A nanobody against a nuclear transport factor 2 family protein

The surface our binder covers is a hollow between helices and a beta sheet, on a nuclear transport factor 2 family protein from Actinomycetes. Hydrophobic and polar side chains line it, and a loop and the end of the chain lie alongside. Every structure and binding effect we discuss is a computed prediction, not a measurement.

Here is the target: MSSGRFSGTASPEEAVERQFDAYNRQALEEFLACFADSVELLVDGVTAASGKEALREIYGRQFAQAPVKATSLARLRQGEWIVDHERIDGPALPSMSVLALYRVRDGLIDQVQFLGQQVEA

And here is the starting nanobody: EVQLVESGGGVVQPGGSLRLSCAASGFTLSDRNLYWYRQAAGIERELIASINKEGSTKYVKSVKGRFTISRDNSENTMYLQMNSLRAEDTGLYYCATILEIWIPGIPDLHWGQGTLVTVSS

Predicted structure:
């Protein structure tokens, strides 16, 4: 069975899932390839990183020092947007949960918004 | 200035007990999740026990049933009661809290200086 997704631009679901898989394998270059060069990352409405090179520095350090696993607890799609309720677990960090909003354009994530992060005990 | 200071470490024989304290200054513990970590020689720091602001606790398997985390918000202090100590419990013990969350999976952990626990016969 073939689909247009193998021959063309990834859907929002495919783009976010690819990013998720790379994150969970700490595969930095595969992870970064999921984002547009112009990507913006916001935390509670405040810009935390702009551009792919900023993400490289941030996630490169995290992947090397404090690898974690992200699990999608619930996922919704509206147009170009994916909304994930995510749980993040790791042996060296407290578990946490967050709402993550991903905007996907041309098969790449060009905006991430993290909202309402809660750290579990 | 924000500080966490651990105390109560020492040398103890297998099967013995120790009570660690973590005193906070420059901020209050009452609204924060609190954590105990330990670090054995040649091993990365590991989370072993946590207590949230409501008093709920979690433990890793290797210490569950032997260690008890508690908090005394009126004294701005957290405790770790360690019973039935084993040689593998030897290491530096750190208390920690999260001062600021920036990006999920990259919390801003604030640490104490550590207190040494040595379990030897």
């Amino acid at each position: 069975m073939s689909s247009g997704r193998f021959s063309g631009t990834a859907s929002p679901e495919e783009a976010v899932e690819r990013q998720f898989d790379a994150y969970n394998r700490q595969a930095l270059e595969e992870f970064l390839a999921c984002f547009a060069d112009s990507v913006e990352l916001l935390v509670d409405g405040v810009t935390a990183a702009s551009g792919k090179e900023a993400l490289r520095e941030i996630y490169g350090r995290q992947f090397a020092q404090a690898p974690v696993k992200a699990t999608s607890l619930a996922r919704l799609r509206q147009g170009e947007w994916i909304v994930d309720h995510e749980r993040i677990d790791g042996p060296a960090l407290p578990s946490m949960s967050v709402l993550a909003l991903y905007r996907v354009r041309d098969g790449l994530i060009d905006q991430v918004q993290f909202l309402g992060q809660q750290v579990e005990a | 200035e924000v500080q966490l200071v651990e105390s109560g470490g020492g040398v103890v024989q297998p099967g013995g007990s120790l009570r660690l304290s973590c005193a906070a200054s420059g901020f209050t513990l009452s609204d924060r999740n609190l954590y105990w970590y330990r670090q054995a020689a040649g091993i990365e720091r590991e989370l072993i026990a946590s207590i949230n602001k409501e008093g709920s606790t979690k433990y890793v398997k290797s210490v569950k049933g032997r260690f008890t985390i508690s908090r005394d918000n009126s004294e701005n202090t957290m405790y770790l009661q360690m019973n039935s100590l084993r040689a593998e419990d030897t290491g530096l013990y750190y208390c920690a809290t999260i001062l600021e969350i920036w990006i999920p999976g990259i919390p801003d952990l604030h640490w104490g200086q550590g207190t040494l626990v040595t379990v030897s016969s």

Numbering runs sequentially along each chain, without an antibody scheme. The binder's CDR3 loop lies in the hollow, its Tyr35 and Tyr37 meet the target loop at Pro94 and Ala92, and CDR2 meets the target's tail. Each step mutates the best binder so far, which we call the baseline.

We begin with Lys58 to Gly, Gly105 to Asp and Pro107 to Asp, likely a poorer binder than the baseline. Lys58 had a salt bridge to target Glu120, and Pro107 rested on target Leu93 and Met96. The variant cannot be placed reliably, so we can only infer that carboxylates are costly beside those greasy residues.

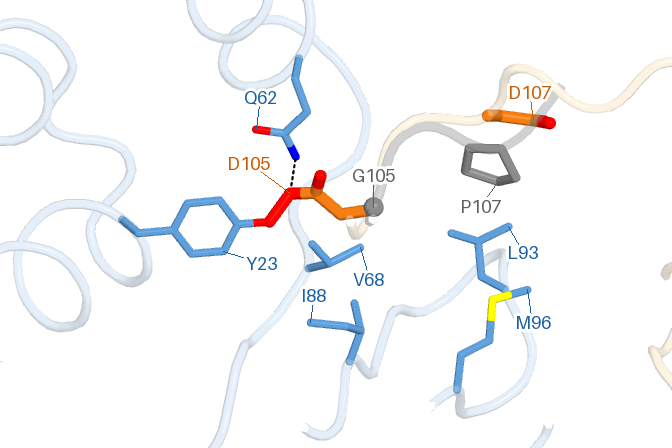
Gly105 to Asp and Pro107 to Asp near target Gln62, Leu93 and Met96, with old side chains gray, new ones orange and target residues blue. The close-ups each come from a single predicted structure, whose polar contacts are dashed; only those that persist from model to model count as bonds in the text.

If we introduce Asn33 to Glu, Pro104 to Ser and Gly105 to Tyr, the target is expected to find a looser partner. Pro104 sat against target Val98, Phe114 and Gln117. Serine would offer less nonpolar surface there, but the new arrangement is too uncertain to assign blame.

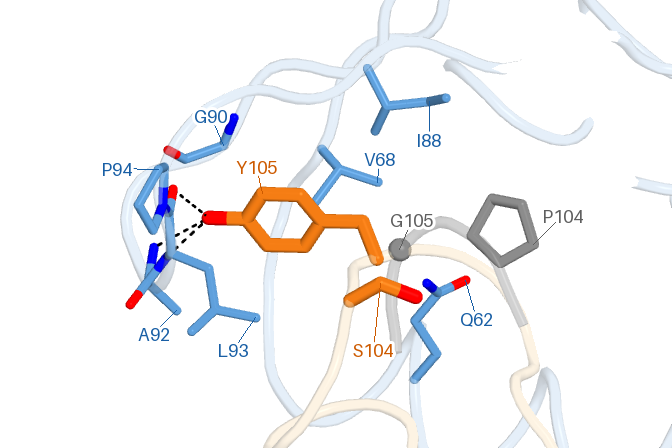
Gly105 to Tyr and Pro104 to Ser, with target Gln62, Val68, Ile88 and Leu93.

For Ile106 to Leu with Pro107 to Ile, the predicted binding outlook is strongly positive. Leu106 keeps the contact with target Gln62 and adds Arg61. Ile107 retains target Leu93 and Met96, adds Pro94, and makes a backbone hydrogen bond to Gln65. Replacing proline frees the backbone, which may let the loop settle more closely, though we cannot separate the two mutations. Both enter the baseline.

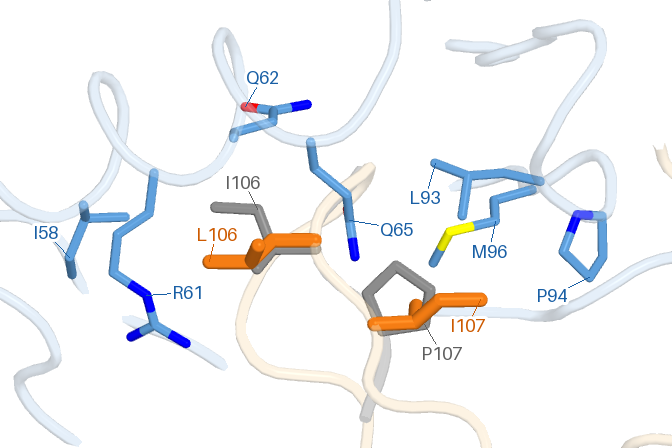
Ile106 to Leu and Pro107 to Ile, with target Arg61, Gln62, Gln65 and Pro94.

In the modelled complex, the variant with Lys58 to Leu and Leu106 to Thr binds far less favorably. Lys58 lay against target Ala121, and Leu106 against Arg61 and Gln62. No dependable structure emerges, but threonine may be too short and polar to cover the carbon stems of those two helix residues.

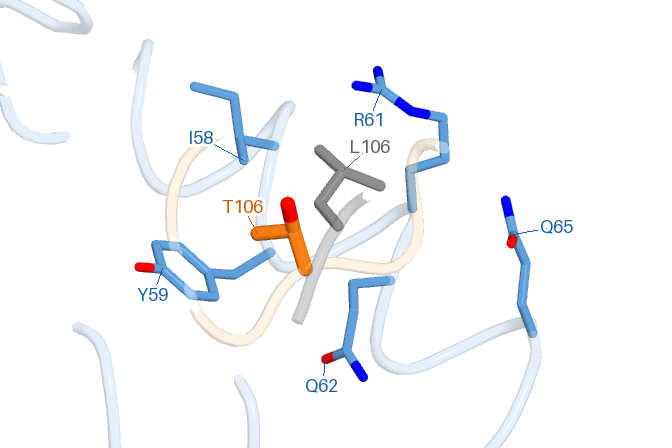
Leu106 to Thr, beside target Ile58, Arg61 and Gln62.

Tyr35 to Trp with Asn52 to Trp is predicted to reduce affinity sharply. Position 35 keeps target Pro94 and adds Val119, while position 52 trades Ala121 for Val119 and Glu120. These contacts do not explain the loss, though two bulky rings may crowd the target's tail.

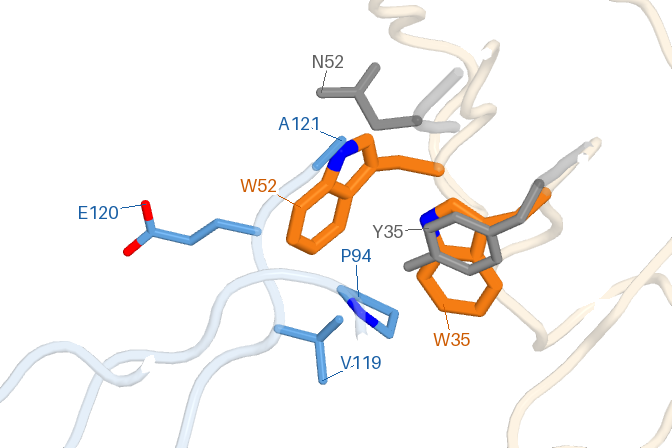
Tyr35 to Trp and Asn52 to Trp, with target Pro94, Val119 and Glu120.

Taken as a pair, Trp102 to Ile and Ile103 to Val appear to favor binding in the model. Position 102 only grazes the target, before and after. Val103 keeps target Ile58 and Tyr59 and, despite being smaller, also reaches Leu41 and Phe114. Perhaps a slimmer loop seats better in this hydrophobic patch. We carry both forward.

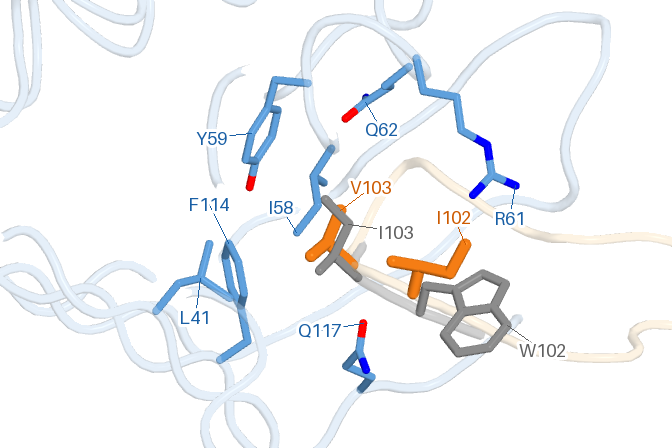
Trp102 to Ile and Ile103 to Val, with target Leu41, Ile58, Tyr59 and Phe114.

Next come Ser50 to Glu, Ser56 to Thr and Leu109 to Phe, giving what is likely a better binder than the baseline. Phe109 lies on target Leu93, where leucine had no lasting contact. Position 50 exchanges a hydrogen bond to the backbone of target Ala121 for contact with Pro94, and position 56 loses its faint touch on Ala121. Binder Lys58 also loses its salt bridge to Glu120. Better coverage of the target loop seems to outweigh these losses at the tail, and all three mutations join the baseline.

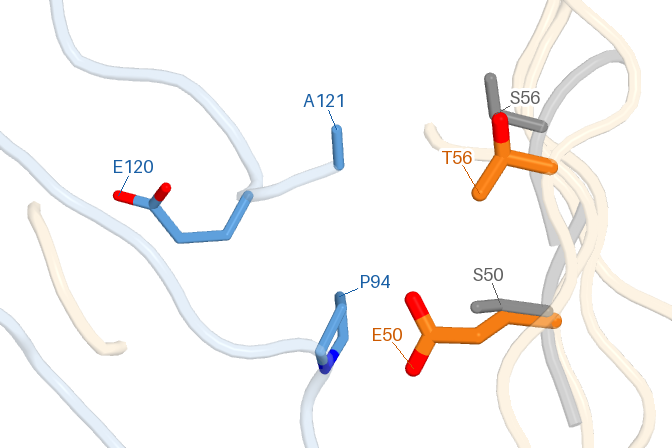
Ser50 to Glu and Ser56 to Thr, with target Pro94, Glu120 and Ala121.

Put in Asn33 to Gln and Gly105 to Lys, and we have a partner predicted to be much looser. Asn33 only brushed target Val119, while Gly105 sat just within reach of Tyr23, Val68, Ile88 and their neighbors. A long, charged side chain may be hard to bury there, although the variant has no trustworthy placement.

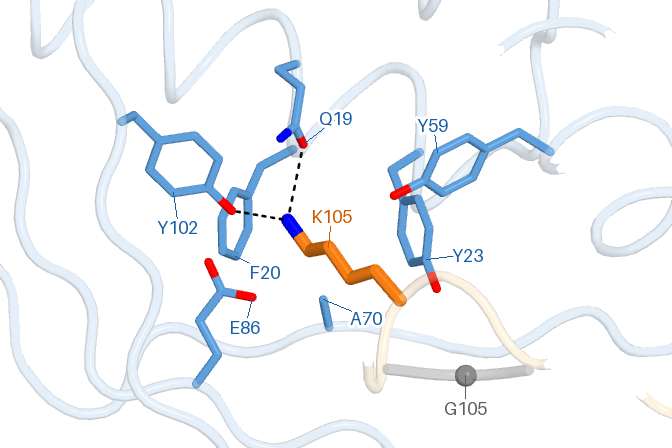
Gly105 to Lys, with target Phe20, Tyr23, Tyr59 and Glu86.

With Asn33 to Asp and Gly105 to Ser, the computed outlook is strongly negative. Asp33 makes no stable contact, while Ser105 gains hydrogen bonds to target Tyr23 and Gln62. But the binder shifts, and its Tyr35 and Tyr37 let go of target Pro94 and Ala92. The new hydrogen bonds apparently fail to repay what is lost elsewhere.

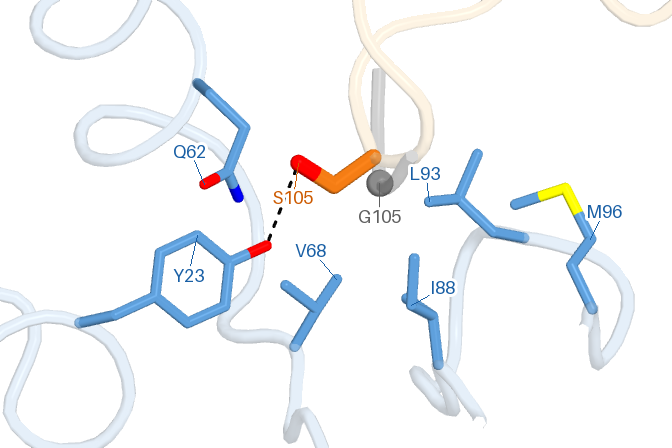
Gly105 to Ser, with target Tyr23, Gln62 and Val68.

In the simulated complex, the variant carrying Gly105 to Tyr and Ile107 to Val binds much less favorably. Tyrosine reaches target Val68, Ile88 and Leu93 and hydrogen bonds to the loop's backbone. Meanwhile position 107 loses target Pro94, and binder Leu47 loses its backbone hydrogen bond with Pro91. The ring may fit only by disturbing the way that loop meets the framework.

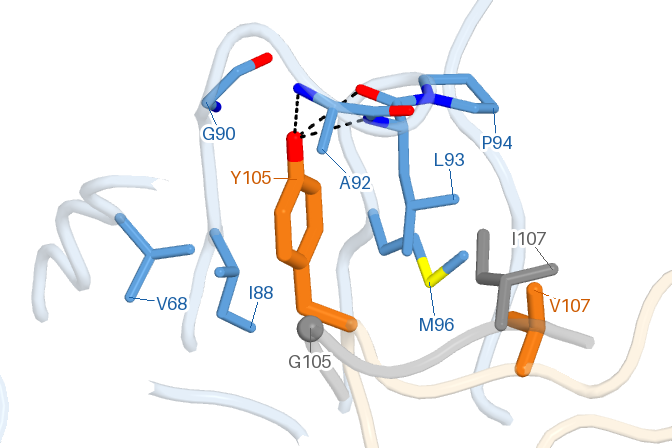
Gly105 to Tyr and Ile107 to Val, with target Val68, Ile88, Leu93 and Pro94.

Lys58 to Thr with Leu106 to Thr is predicted to lower affinity greatly. Removing the positive charge near target Arg87 might sound helpful, but we also give up leucine's contact with Arg61 and Gln62. The new geometry is unresolved. Threonine at 106 has now lost twice, each time alongside a mutation at 58, so either position could be responsible.

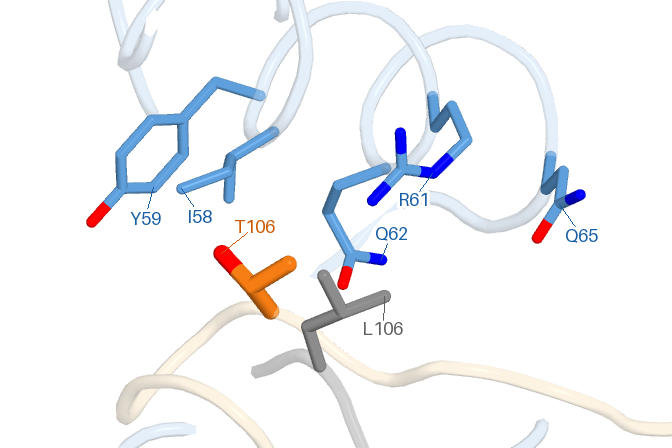
Leu106 to Thr, with target Arg61, Gln62 and Gln65.

Taken together, Ile102 to Ser and Pro104 to Leu appear to disfavor modelled binding heavily. Ile102 made only glancing contact, but Pro104 nestled against target Ile88, Val98, Phe114 and Gln117, with a backbone hydrogen bond to Tyr23. That makes losing proline the likelier cause, though we have no reliable structure to check.

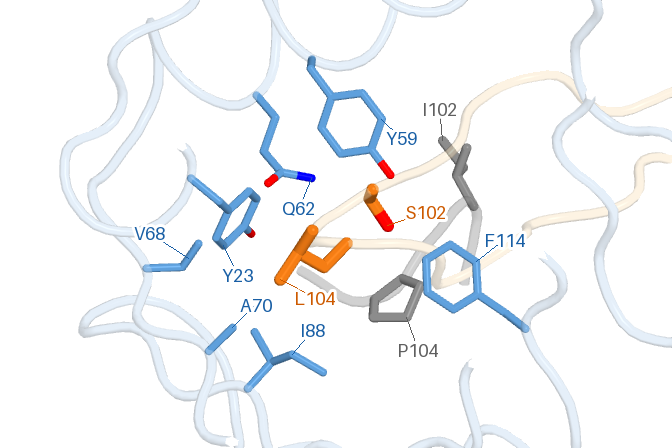
Pro104 to Leu and Ile102 to Ser, with target Tyr23, Ile88 and Phe114.

Asn33 to Phe and Pro104 to Phe likely make a far poorer binder than the baseline. Phe33 rests on target Val119, and Phe104 spreads across the sheet, adding Glu86, Arg87, Met96 and Ser97. Yet the hydrogen bond to target Tyr23 goes, as does the one from binder Ile101 to Gln117. Proline's compact, rigid shape may matter more than extra contact.

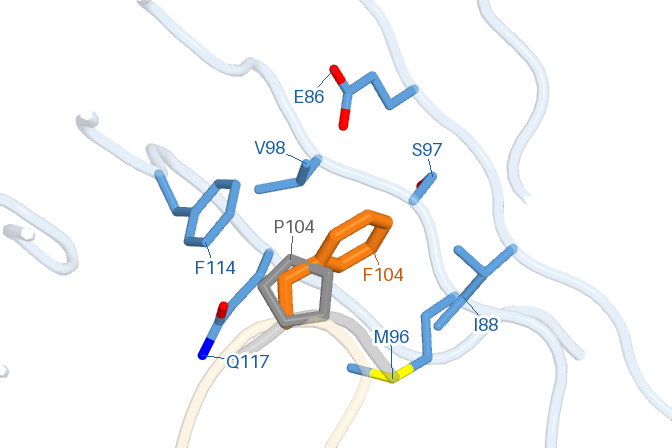
Pro104 to Phe, with target Glu86, Ile88, Val98 and Phe114.

If we build in Thr28 to Ala and Val103 to Ile, the target is expected to find an essentially unchanged partner. Position 28 stays out of contact. Ile103 keeps target Ile58, Tyr59 and Phe114 and adds Gln62, but binder Pro104 loses its hydrogen bond to Tyr23, and binder Asp108 its salt bridge to Arg61. Gains and losses plausibly cancel, and the baseline stays.

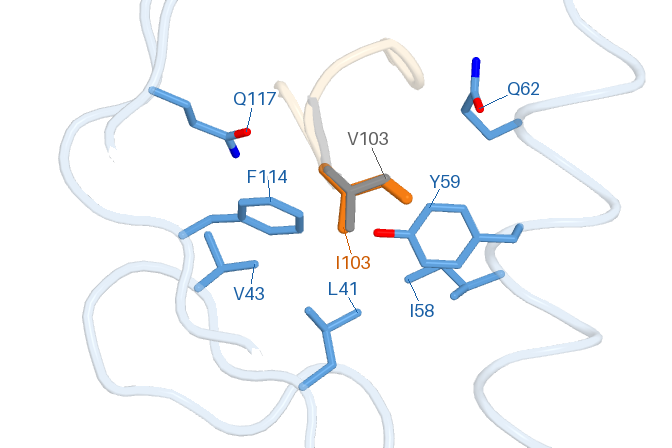
Val103 to Ile, with target Ile58, Tyr59, Gln62 and Phe114.

For Asn33 to Gly, Gly105 to Ala and Leu106 to Ile, the predicted outlook is strongly unfavorable. Gly33 has no lasting contact, Ala105 presses on target Gln62 and Val68, and position 106 swaps Arg61 for Ile58. The Tyr23 hydrogen bond and Arg61 salt bridge disappear, and binder Phe109 leaves Leu93. Even a methyl group at 105 may displace the loop, though this step does not isolate it.

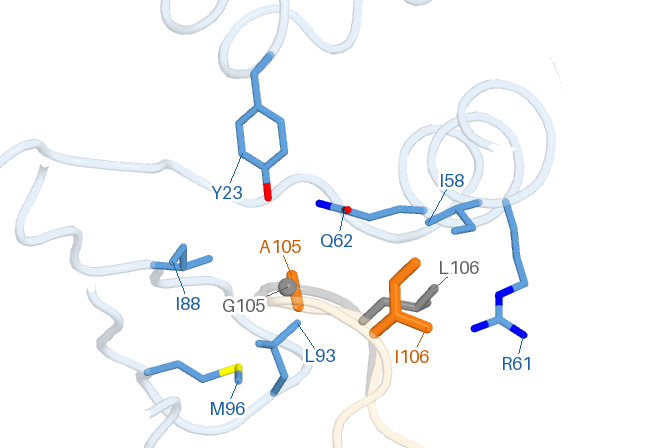
Gly105 to Ala and Leu106 to Ile, with target Tyr23, Ile58, Arg61 and Gln62.

Glu50 to Trp with Pro104 to Gln is predicted to reduce affinity by a wide margin. Position 50 moves from target Pro94 to Ala121. Gln104 hydrogen bonds to target Glu86 but loses Tyr23, and it puts a flexible, polar side chain among Ile88, Val98 and Phe114, where shedding water is probably costly.

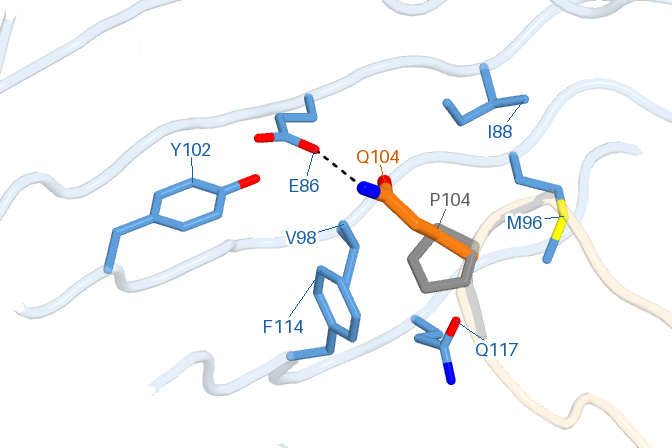
Pro104 to Gln, with target Glu86, Ile88, Val98 and Phe114.

The best design therefore carries Ser50 to Glu, Ser56 to Thr, Trp102 to Ile, Ile103 to Val, Ile106 to Leu, Pro107 to Ile and Leu109 to Phe. Its interface is modelled with confidence, and it is predicted to bind far better than the starting nanobody.

Here is its sequence: EVQLVESGGGVVQPGGSLRLSCAASGFTLSDRNLYWYRQAAGIERELIAEINKEGTTKYVKSVKGRFTISRDNSENTMYLQMNSLRAEDTGLYYCATILEIIVPGLIDFHWGQGTLVTVSS

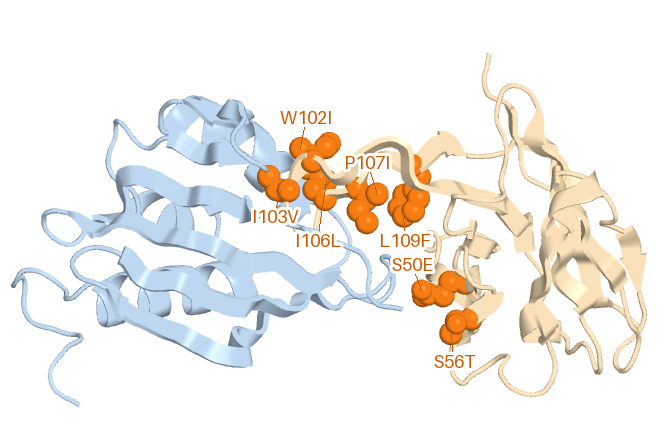
The whole final complex, with the target pale blue, the binder pale orange and side chains that differ from the start as orange spheres.

So what does this target want? The predictions favor a compact, largely hydrophobic CDR3. That means valine or isoleucine at 103 against target Ile58, Tyr59 and Phe114, proline at 104 against the sheet, and glycine at 105. They favor leucine at 106 along target Arg61 and Gln62, with binder Asp108 pairing with that arginine, and binder Ile98 and Ile101 covering Val119 and Gln117. The target loop from Pro91 to Pro94 is held by the binder's nonpolar Ile107 and Phe109, together with Tyr35, Tyr37, Leu47 and Glu50.

The predictions disfavor designs that replace Pro104, put any of the tested side chains at 105, combine threonine at 106 with loss of Lys58, or place tryptophans at both 35 and 52. Those mutations all came in combinations, often with a change at Asn33, so individual blame remains an inference. Across them, preserving the fit of CDR3 appears to count for more than adding bulk or hydrogen bonds.